# Reading the interface between a minibinder and TnpV

A lysine near the N terminus of the TnpV protein, from the Terrabacteria group, places a positive charge beside a run of hydrophobic side chains. An 88-residue minibinder lies across this mostly helical site, using chiefly its second and third helices. All structures and outcomes here come from computation, and none was measured at the bench.

Target sequence (possibly a single domain): MGKYGILRLHFIAQDKQALYETLLMTNKLTYHLLLVSDSCESLYKILMDDYIKNDERLSEKNKELNPLEWTKLMNNYKNMAEEIVLNEYVFV

Starting binder: SMSVAEQARALIAKAKRILAEVETEEDDDVAKAKLYSLLDEIISFLRKHNGLEPDLRKELHRLLMKTVKELYRVYDREERRERRRGRQ

Folding the sequences together gives this model.
Amino acid sequence: MGKYGILRLHFIAQDKQALYETLLMTNKLTYHLLLVSDSCESLYKILMDDYIKNDERLSEKNKELNPLEWTKLMNNYKNMAEEIVLNEYVFV
Amino acid sequence: SMSVAEQARALIAKAKRILAEVETEEDDDVAKAKLYSLLDEIISFLRKHNGLEPDLRKELHRLLMKTVKELYRVYDREERRERRRGRQ
Repeated sequence: MGKYGILRLHFIAQDKQALYETLLMTNKLTYHLLLVSDSCESLYKILMDDYIKNDERLSEKNKELNPLEWTKLMNNYKNMAEEIVLNEYVFV
Repeated sequence: SMSVAEQARALIAKAKRILAEVETEEDDDVAKAKLYSLLDEIISFLRKHNGLEPDLRKELHRLLMKTVKELYRVYDREERRERRRGRQ
């Protein structure tokens, strides 16, 4: 299920209560959370692969030469990817 | 056999105990395993016992949300450690 699945559960239980109750009563809640989690992980991977492919500052060479800046940039991209994923699949 | 209400009260007590144990659990994988097992147990109980007494149902939902919050906290802590070590 993972982080995205538990965030989805939290969101629907608070802000989409009718959906939450329907999924719970029809025995589809776990399936829904797994589907959301899989969609999130897939999109996150696609975004991160694209960022790494298109930004030379994320290269292994730059990691060796500028490890602190490389890490800060990588973490910024991770934050960007996560925000997109959450808004696409979790907080809807 | 135990009534549904007695089963619910037993699960509530178990949930509170597990949540307390997780507060001091240093192993993230062990903490997650306990919390996911508890999460599944609460969800299964709520689904199986739709006619549960309202106060007991409300308490189980509260504990479900607390379990979710603790899972997120463990993931957040784990991720912070990974990002600090991300170049390793």

Each variant makes one edit to the binder and is compared with the parent sequence, meaning the best design so far.

## Variant 1: Arg47 to Val

Q: What is the expected affinity change when Arg47 goes to Val?

A: None to speak of is predicted, so the parent sequence stays. Arg47, on the binder's second helix, lies against the target's loop residue Asn27 and hydrogen bonds to it. Valine keeps the touch without the bond, and binder Leu39 leaves target Leu9. The arginine's bond appears dispensable.

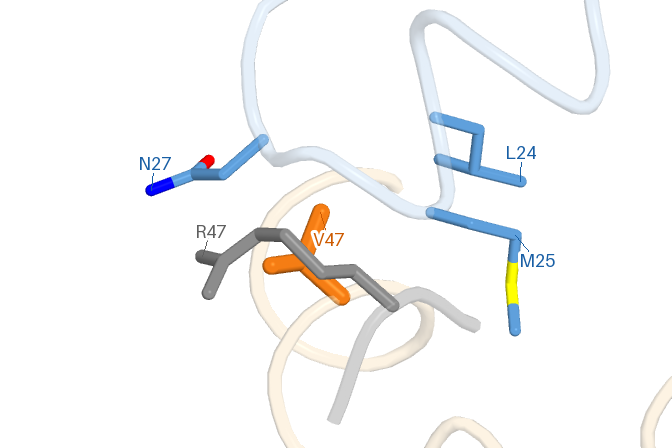
Arg47 to Val beside target Leu24, Met25 and Asn27, with the old side chain gray, the new one orange and the target's residues blue. The close-ups each come from a single predicted structure, whose polar contacts are dashed; the text counts only contacts that most of the models share.

## Variant 2: Arg83 to Gln

Q: Is the Arg83 to Gln variant predicted to bind more strongly than the parent sequence?

A: No, it is modelled as far weaker. From the third helix, Arg83 rests against target Asn75 and Lys78 and hydrogen bonds to Asn79. The shorter, neutral glutamine reaches only Asn75, suggesting that this patch needs arginine's length and bonding tip. Elsewhere, binder Met65 gains target His10, while binder Tyr36 loses target Met1.

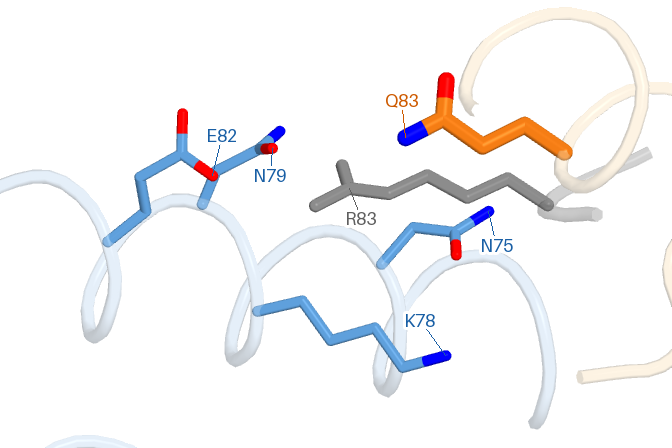
Arg83 to Gln with target Asn75, Lys78, Asn79 and Glu82.

## Variant 3: Arg57 to Trp

Q: Could you kindly tell me whether Arg57 to Trp loses or gains predicted affinity?

A: It loses affinity in the model. Arg57, on the third helix, forms a salt bridge with target Glu21. Tryptophan has no charge to offer and finds no lasting partner, and binder Leu39 also slips off target Leu9. The missing charge pair is the likely cost.

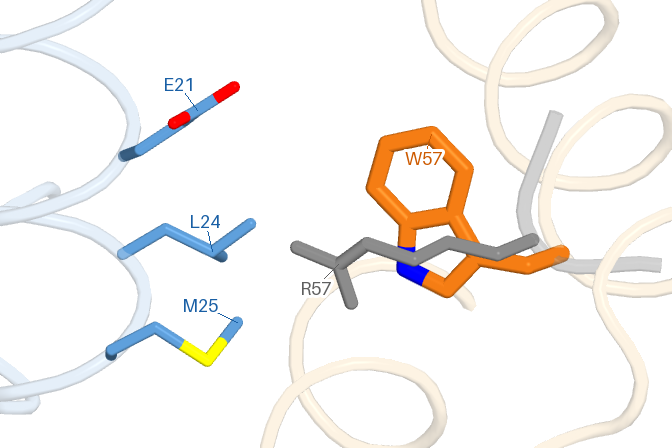
Arg57 to Trp with target Glu21, Leu24 and Met25.

## Variant 4: Tyr75 to Leu

Q: With Tyr75 to Leu, is the binder expected to become less sticky toward the target?

A: Yes, less sticky by prediction. The third-helix ring of Tyr75 covers target Gly2 and Lys3, whereas leucine meets only Lys3. Binder Tyr36 loses its packing against target Met1 and Ile6 and moves its backbone hydrogen bond from Gly2 to Met1, while binder Met65 gains target His10. A broad ring probably suits the flat surface at a glycine and helps seat Tyr36.

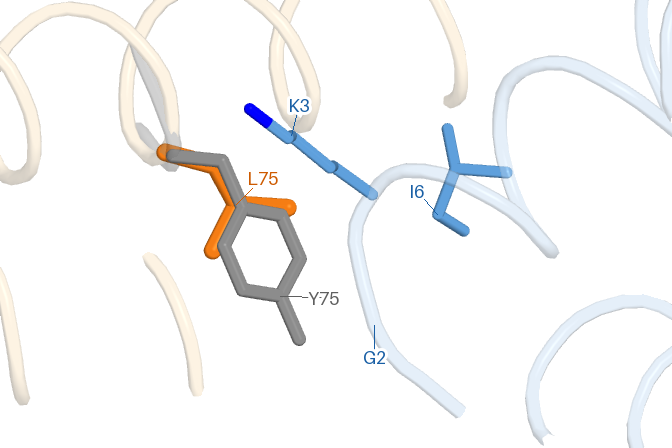
Tyr75 to Leu with target Gly2, Lys3 and Ile6.

## Variant 5: Tyr72 to Lys

Q: How is affinity expected to change with Tyr72 to Lys?

A: The prediction hardly moves, and the edit is not kept. Tyr72, on the third helix, touches target Lys3 and Leu7. Lysine retains Leu7, presumably through its hydrocarbon stem, and lets Lys3 go. An aromatic ring seems unnecessary here.

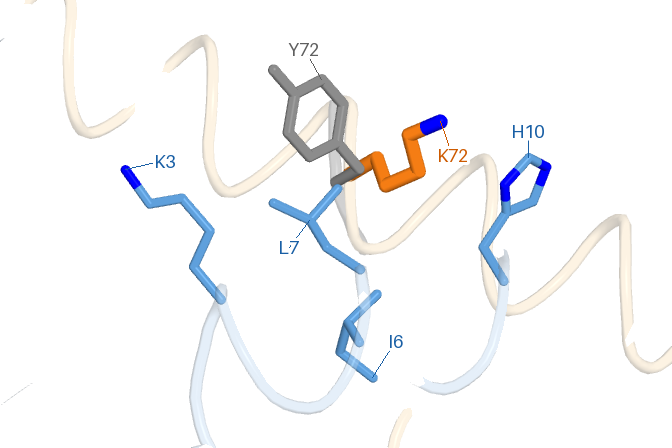
Tyr72 to Lys with target Lys3, Ile6, Leu7 and His10.

## Variant 6: Leu39 to Phe

Q: Does Leu39 to Phe make a stronger binder in the model?

A: No, the predicted binding is far weaker. Leu39, on the second helix, sits against target Leu9. With phenylalanine the complex cannot be modelled reliably, so its contacts are unknown. The ring may be too bulky for the space, though that is only a guess.

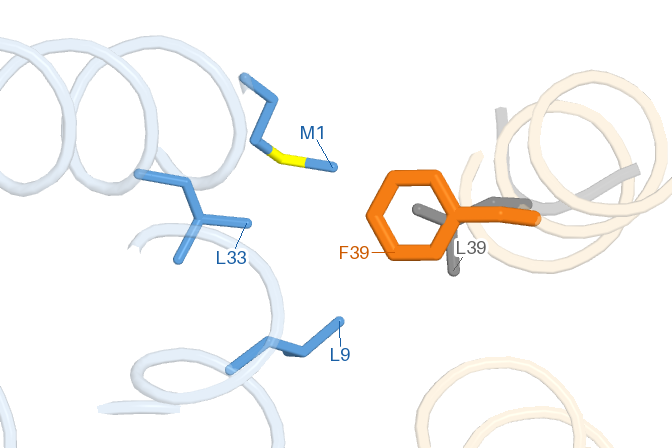
Leu39 to Phe with target Met1, Leu9 and Leu33.

## Variant 7: Glu79 to Leu

Q: I'd be grateful to know: is Glu79 to Leu computed to lose or gain affinity?

A: A large loss is computed. Glu79, on the third helix, makes a salt bridge with target Lys3 despite lying near the like-charged target Glu82. The leucine variant yields no trustworthy binding arrangement. The attraction to Lys3 plausibly matters more than any repulsion from Glu82.

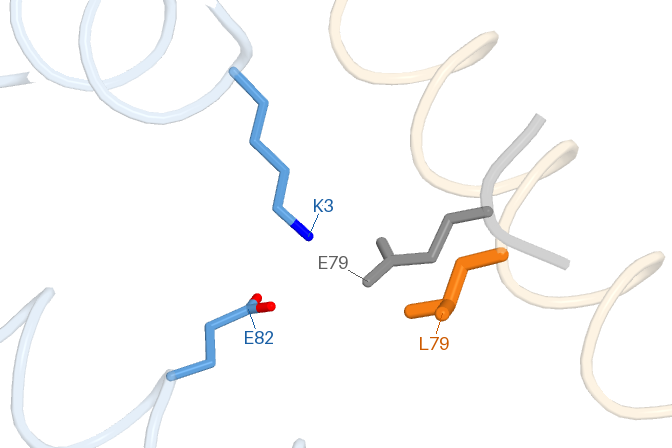
Glu79 to Leu with target Lys3 and Glu82.

## Variant 8: Tyr36 to Arg

Q: If you can say, does Tyr36 to Arg leave the modelled binder less sticky?

A: Yes, it is predicted to be much less sticky. Tyr36, on the second helix, nestles against target Met1 and Ile6 and hydrogen bonds to the Gly2 backbone. Arginine manages only a bond to the Met1 backbone, and binder Leu39 loses target Leu9. A backbone bond alone apparently cannot replace the ring's hydrophobic packing.

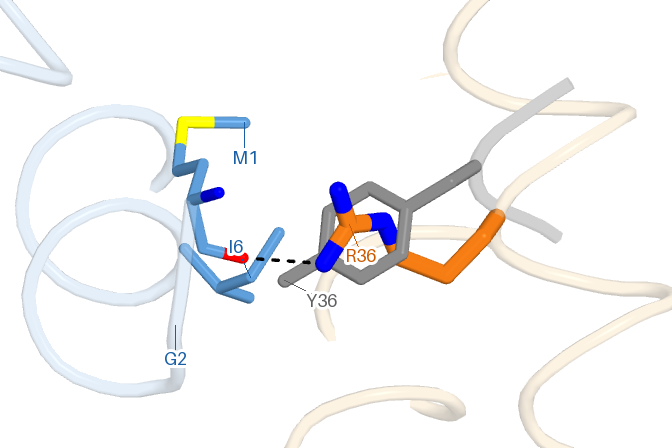
Tyr36 to Arg with target Met1, Gly2 and Ile6.

## Variant 9: Arg83 to Met

Q: What affinity change is expected from Arg83 to Met?

A: The model gives a decrease. Like glutamine, methionine keeps target Asn75 but gives up Lys78 and the hydrogen bond to Asn79. Neither a polar nor a greasy substitute reproduces arginine's reach. The contacts do not clearly explain why methionine costs less.

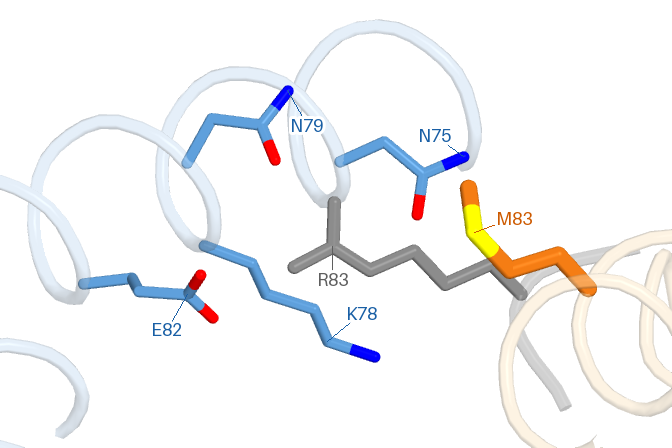
Arg83 to Met with target Asn75, Lys78, Asn79 and Glu82.

## Variant 10: Arg47 to Gly

Q: Is the Arg47 to Gly variant a stronger predicted binder than the parent sequence?

A: No, the two are computed as equivalent, and the edit is set aside. Glycine drops the bond to target Asn27 and only grazes that residue and Leu24. New hydrogen bonds, from binder Tyr36 to the target's Met1 backbone and from binder Gln88 to target Lys78, may compensate. Again, Arg47 seems to add little.

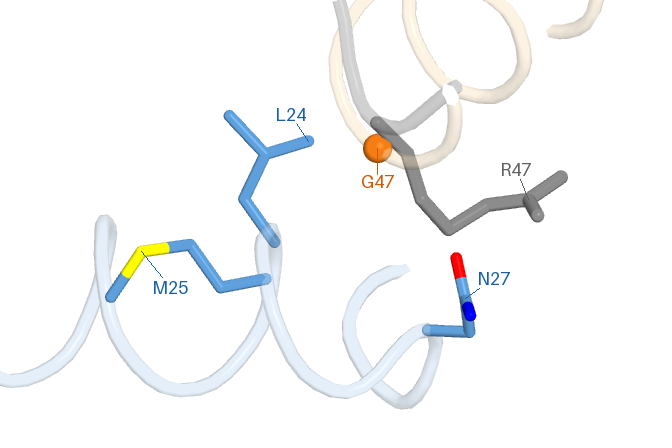
Arg47 to Gly with target Leu24, Met25 and Asn27.

## Variant 11: Arg47 to Ser

Q: Would you please tell me whether Arg47 to Ser loses or gains affinity in the prediction?

A: It gains predicted affinity and becomes the parent sequence. Serine trades arginine's contact with target Asn27 for a hydrogen bond to the Leu24 backbone. Binder Leu39 and Asn50 lose target Leu9 and Met25, respectively. A compact residue that engages the target's main chain directly may suit this spot better than a long, flexible one.

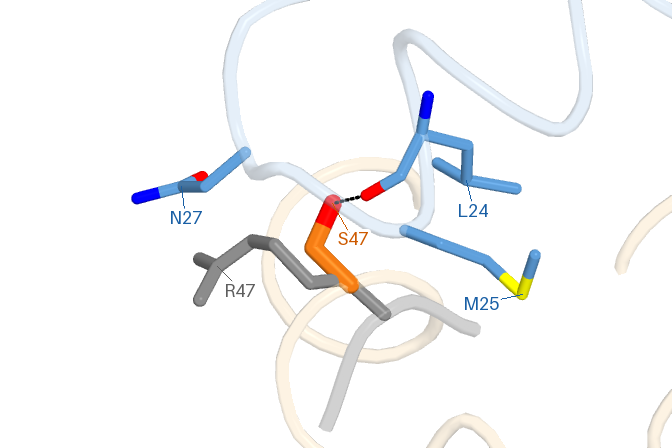
Arg47 to Ser with target Leu24, Met25 and Asn27.

## Variant 12: Leu71 to Tyr

Q: Is the binder predicted to be less sticky with Leu71 to Tyr?

A: Yes, far less sticky in the model. Both side chains touch target Ile6 from the third helix, but tyrosine disturbs the neighbours. Binder Tyr36 loses its bond to the target's Gly2 backbone, Tyr75 comes off Gly2, and Leu39 loses a contact it has with target Met1 in this parent. The larger ring probably crowds the target's N terminus.

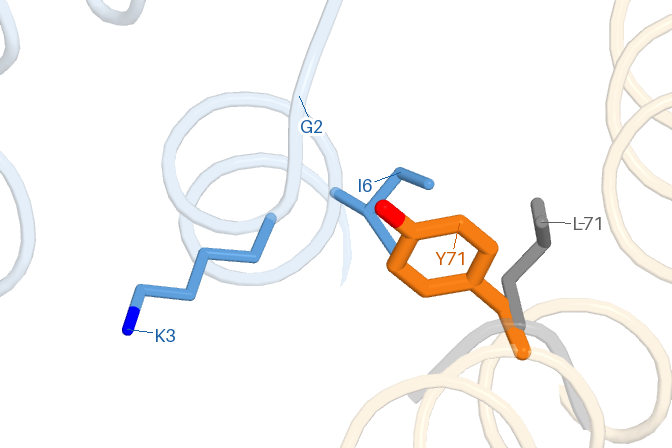
Leu71 to Tyr with target Gly2, Lys3 and Ile6.

## Variant 13: Ser47 to Asp

Q: What is the expected effect of Ser47 to Asp on affinity?

A: A large decrease is predicted. Aspartate leans on target Asn27 but cannot donate serine's hydrogen bond to the Leu24 backbone. Since valine and glycine were tolerated without that bond, the likelier problem is a negative charge close to the target's backbone oxygens.

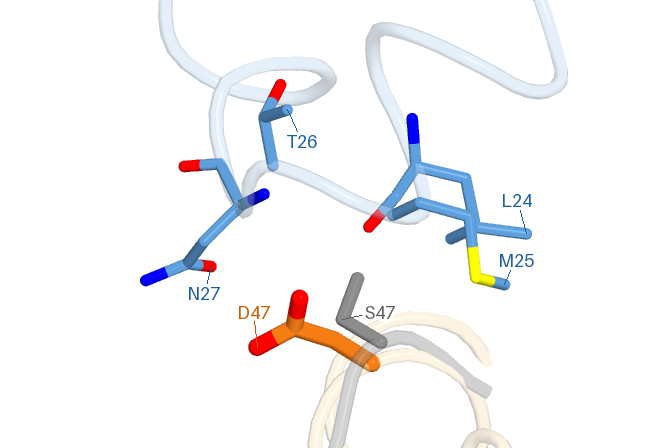
Ser47 to Asp with target Leu24, Met25, Thr26 and Asn27.

## Variant 14: Leu46 to Gly

Q: Is Leu46 to Gly computed to bind more strongly than the parent sequence?

A: No, it is computed to be weaker. Leu46, on the second helix, meets target Leu24, which glycine only brushes. Binder Leu39 regains target Leu9, but Arg57 loses its salt bridge to target Glu21, and His61 loses its packing and hydrogen bond with target Tyr20. The leucine seems to support this whole end of the interface.

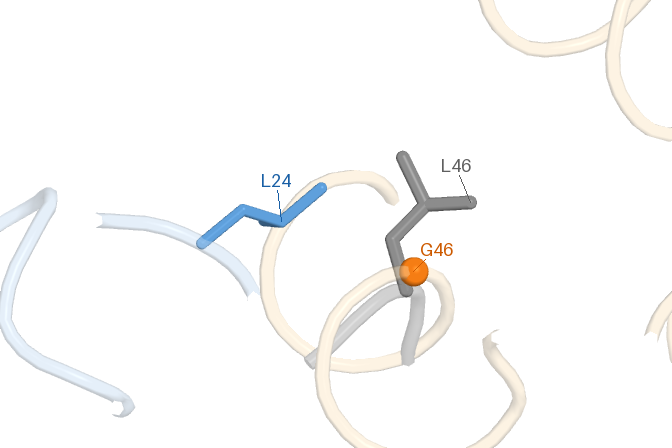
Leu46 to Gly with target Leu24.

## Variant 15: Ser47 to Pro

Q: I'd appreciate knowing whether Ser47 to Pro loses or gains modelled affinity.

A: The model shows neither gain nor loss, so serine stays. Proline gives up the backbone hydrogen bond and fits against target Leu24, Met25 and Asn27, while binder Val68 loses target Ile6. Close packing can apparently stand in for serine's bond.

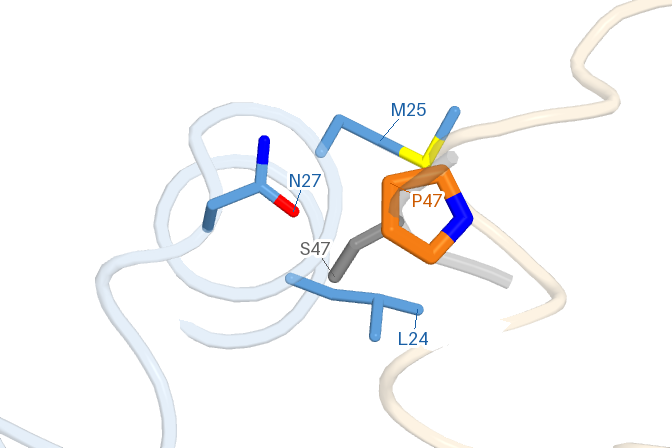
Ser47 to Pro with target Leu24, Met25 and Asn27.

## Variant 16: Leu46 to Tyr

Q: If you can tell, does Leu46 to Tyr make the binder less sticky in the prediction?

A: Yes, much less sticky as modelled. Tyrosine still touches target Leu24, binder Asn50 regains target Met25, and binder Val68 loses target Ile6. These small shifts hardly explain so large a drop. Taken with the glycine result, it suggests a space sized for leucine.

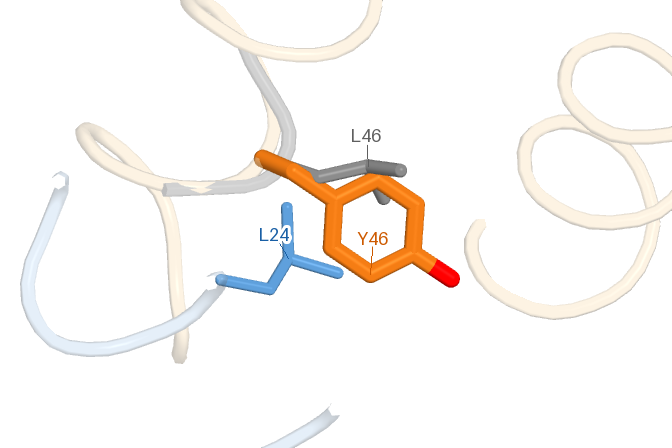
Leu46 to Tyr with target Leu24.

## Variant 17: Leu71 to Phe

Q: Which way is affinity expected to move with Leu71 to Phe?

A: It is predicted to decrease. Phenylalanine keeps target Ile6, binder Leu39 and Leu64 pick up target Leu9, and binder Tyr72 bonds to target His10. However, binder Tyr75 leaves target Gly2, and Glu79 moves away from target Lys3 and Glu82, breaking the salt bridge. Both rings tried at 71 appear to displace neighbouring contacts.

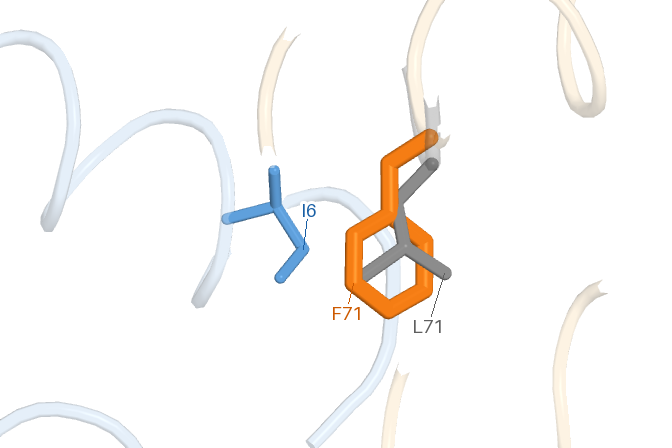
Leu71 to Phe with target Ile6.

## Variant 18: Tyr72 to Leu

Q: Is the Tyr72 to Leu variant expected to be a stronger binder?

A: Yes, it is predicted to be stronger, and it becomes the parent sequence, retaining Ser47. By now Tyr72 touches only target Leu7, whereas leucine settles among Ile6, Leu7 and His10. Binder Tyr36 adds a bond to the target's Met1 backbone, Asn50 regains target Met25, and Leu39 leaves Met1. A branched hydrophobic side chain likely fills this patch better than tyrosine or lysine.

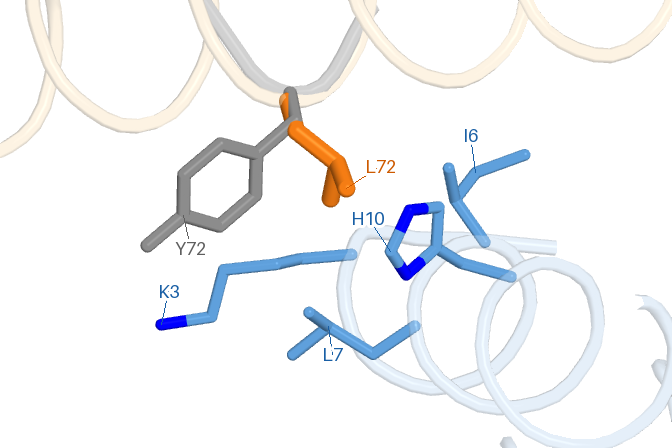
Tyr72 to Leu with target Lys3, Ile6, Leu7 and His10.

## Variant 19: His61 to Asn

Q: Could you please say whether His61 to Asn loses or gains computed affinity?

A: Neither, by this prediction, so histidine remains. His61, on the third helix, lies against target Tyr20 and hydrogen bonds to it. Asparagine keeps the bond without the packing, and binder Asn50 loses target Met25. The polar contact seems to be enough.

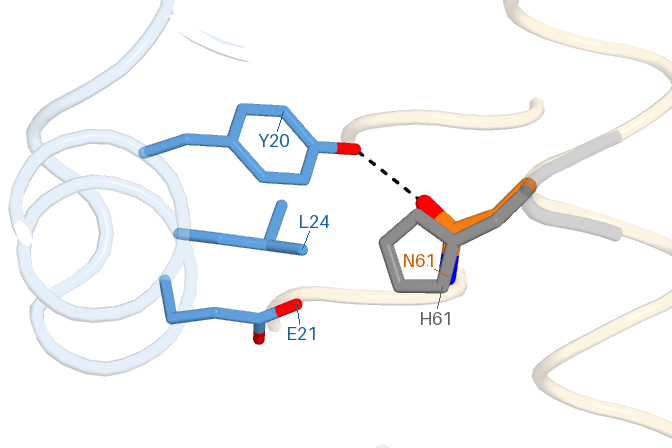
His61 to Asn with target Tyr20, Glu21 and Leu24.

## The best design

The best design carries Arg47 to Ser and Tyr72 to Leu. Its predicted binding is far better than the starting binder's, and its interface is modelled with confidence. In that model, Ser47 hydrogen bonds to target Asn27 as well as to the Leu24 backbone.

Final binder: SMSVAEQARALIAKAKRILAEVETEEDDDVAKAKLYSLLDEIISFLSKHNGLEPDLRKELHRLLMKTVKELLRVYDREERRERRRGRQ

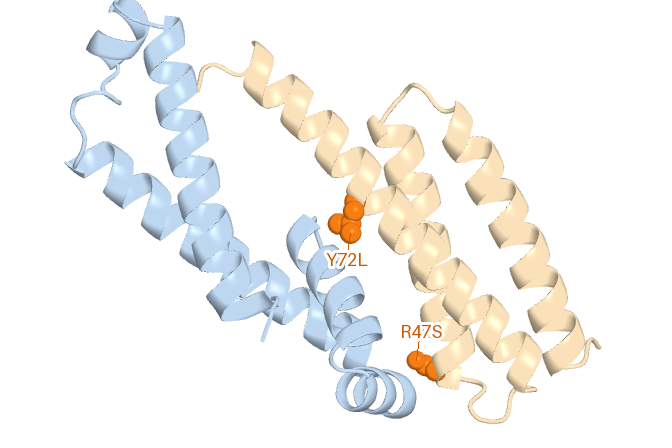
The whole final complex, with the target pale blue, the binder pale orange and the side chains that differ from the start as orange spheres.

## What this target wants from a binder

Around the target's N terminus, the predictions favor tyrosines at binder positions 36 and 75, and leucines at 71 and 72 against target Ile6 and its neighbours. Leucine is also preferred at 39 and at 46, which meets target Leu24. Binder Ile43, Met65 and Val68 add hydrophobic contact but were never varied.

Among polar contacts, the predictions favor Glu79 for target Lys3, Arg57 for target Glu21, and Arg83 for target Asn75, Lys78 and Asn79. Position 61 accepts histidine or asparagine as a partner for target Tyr20. Position 47 does best with compact, uncharged serine or proline.

The models argue against aromatic rings at 39, 46 and 71, glycine at 46, aspartate at 47, and giving up the rings at 36 and 75 or the charges at 57, 79 and 83.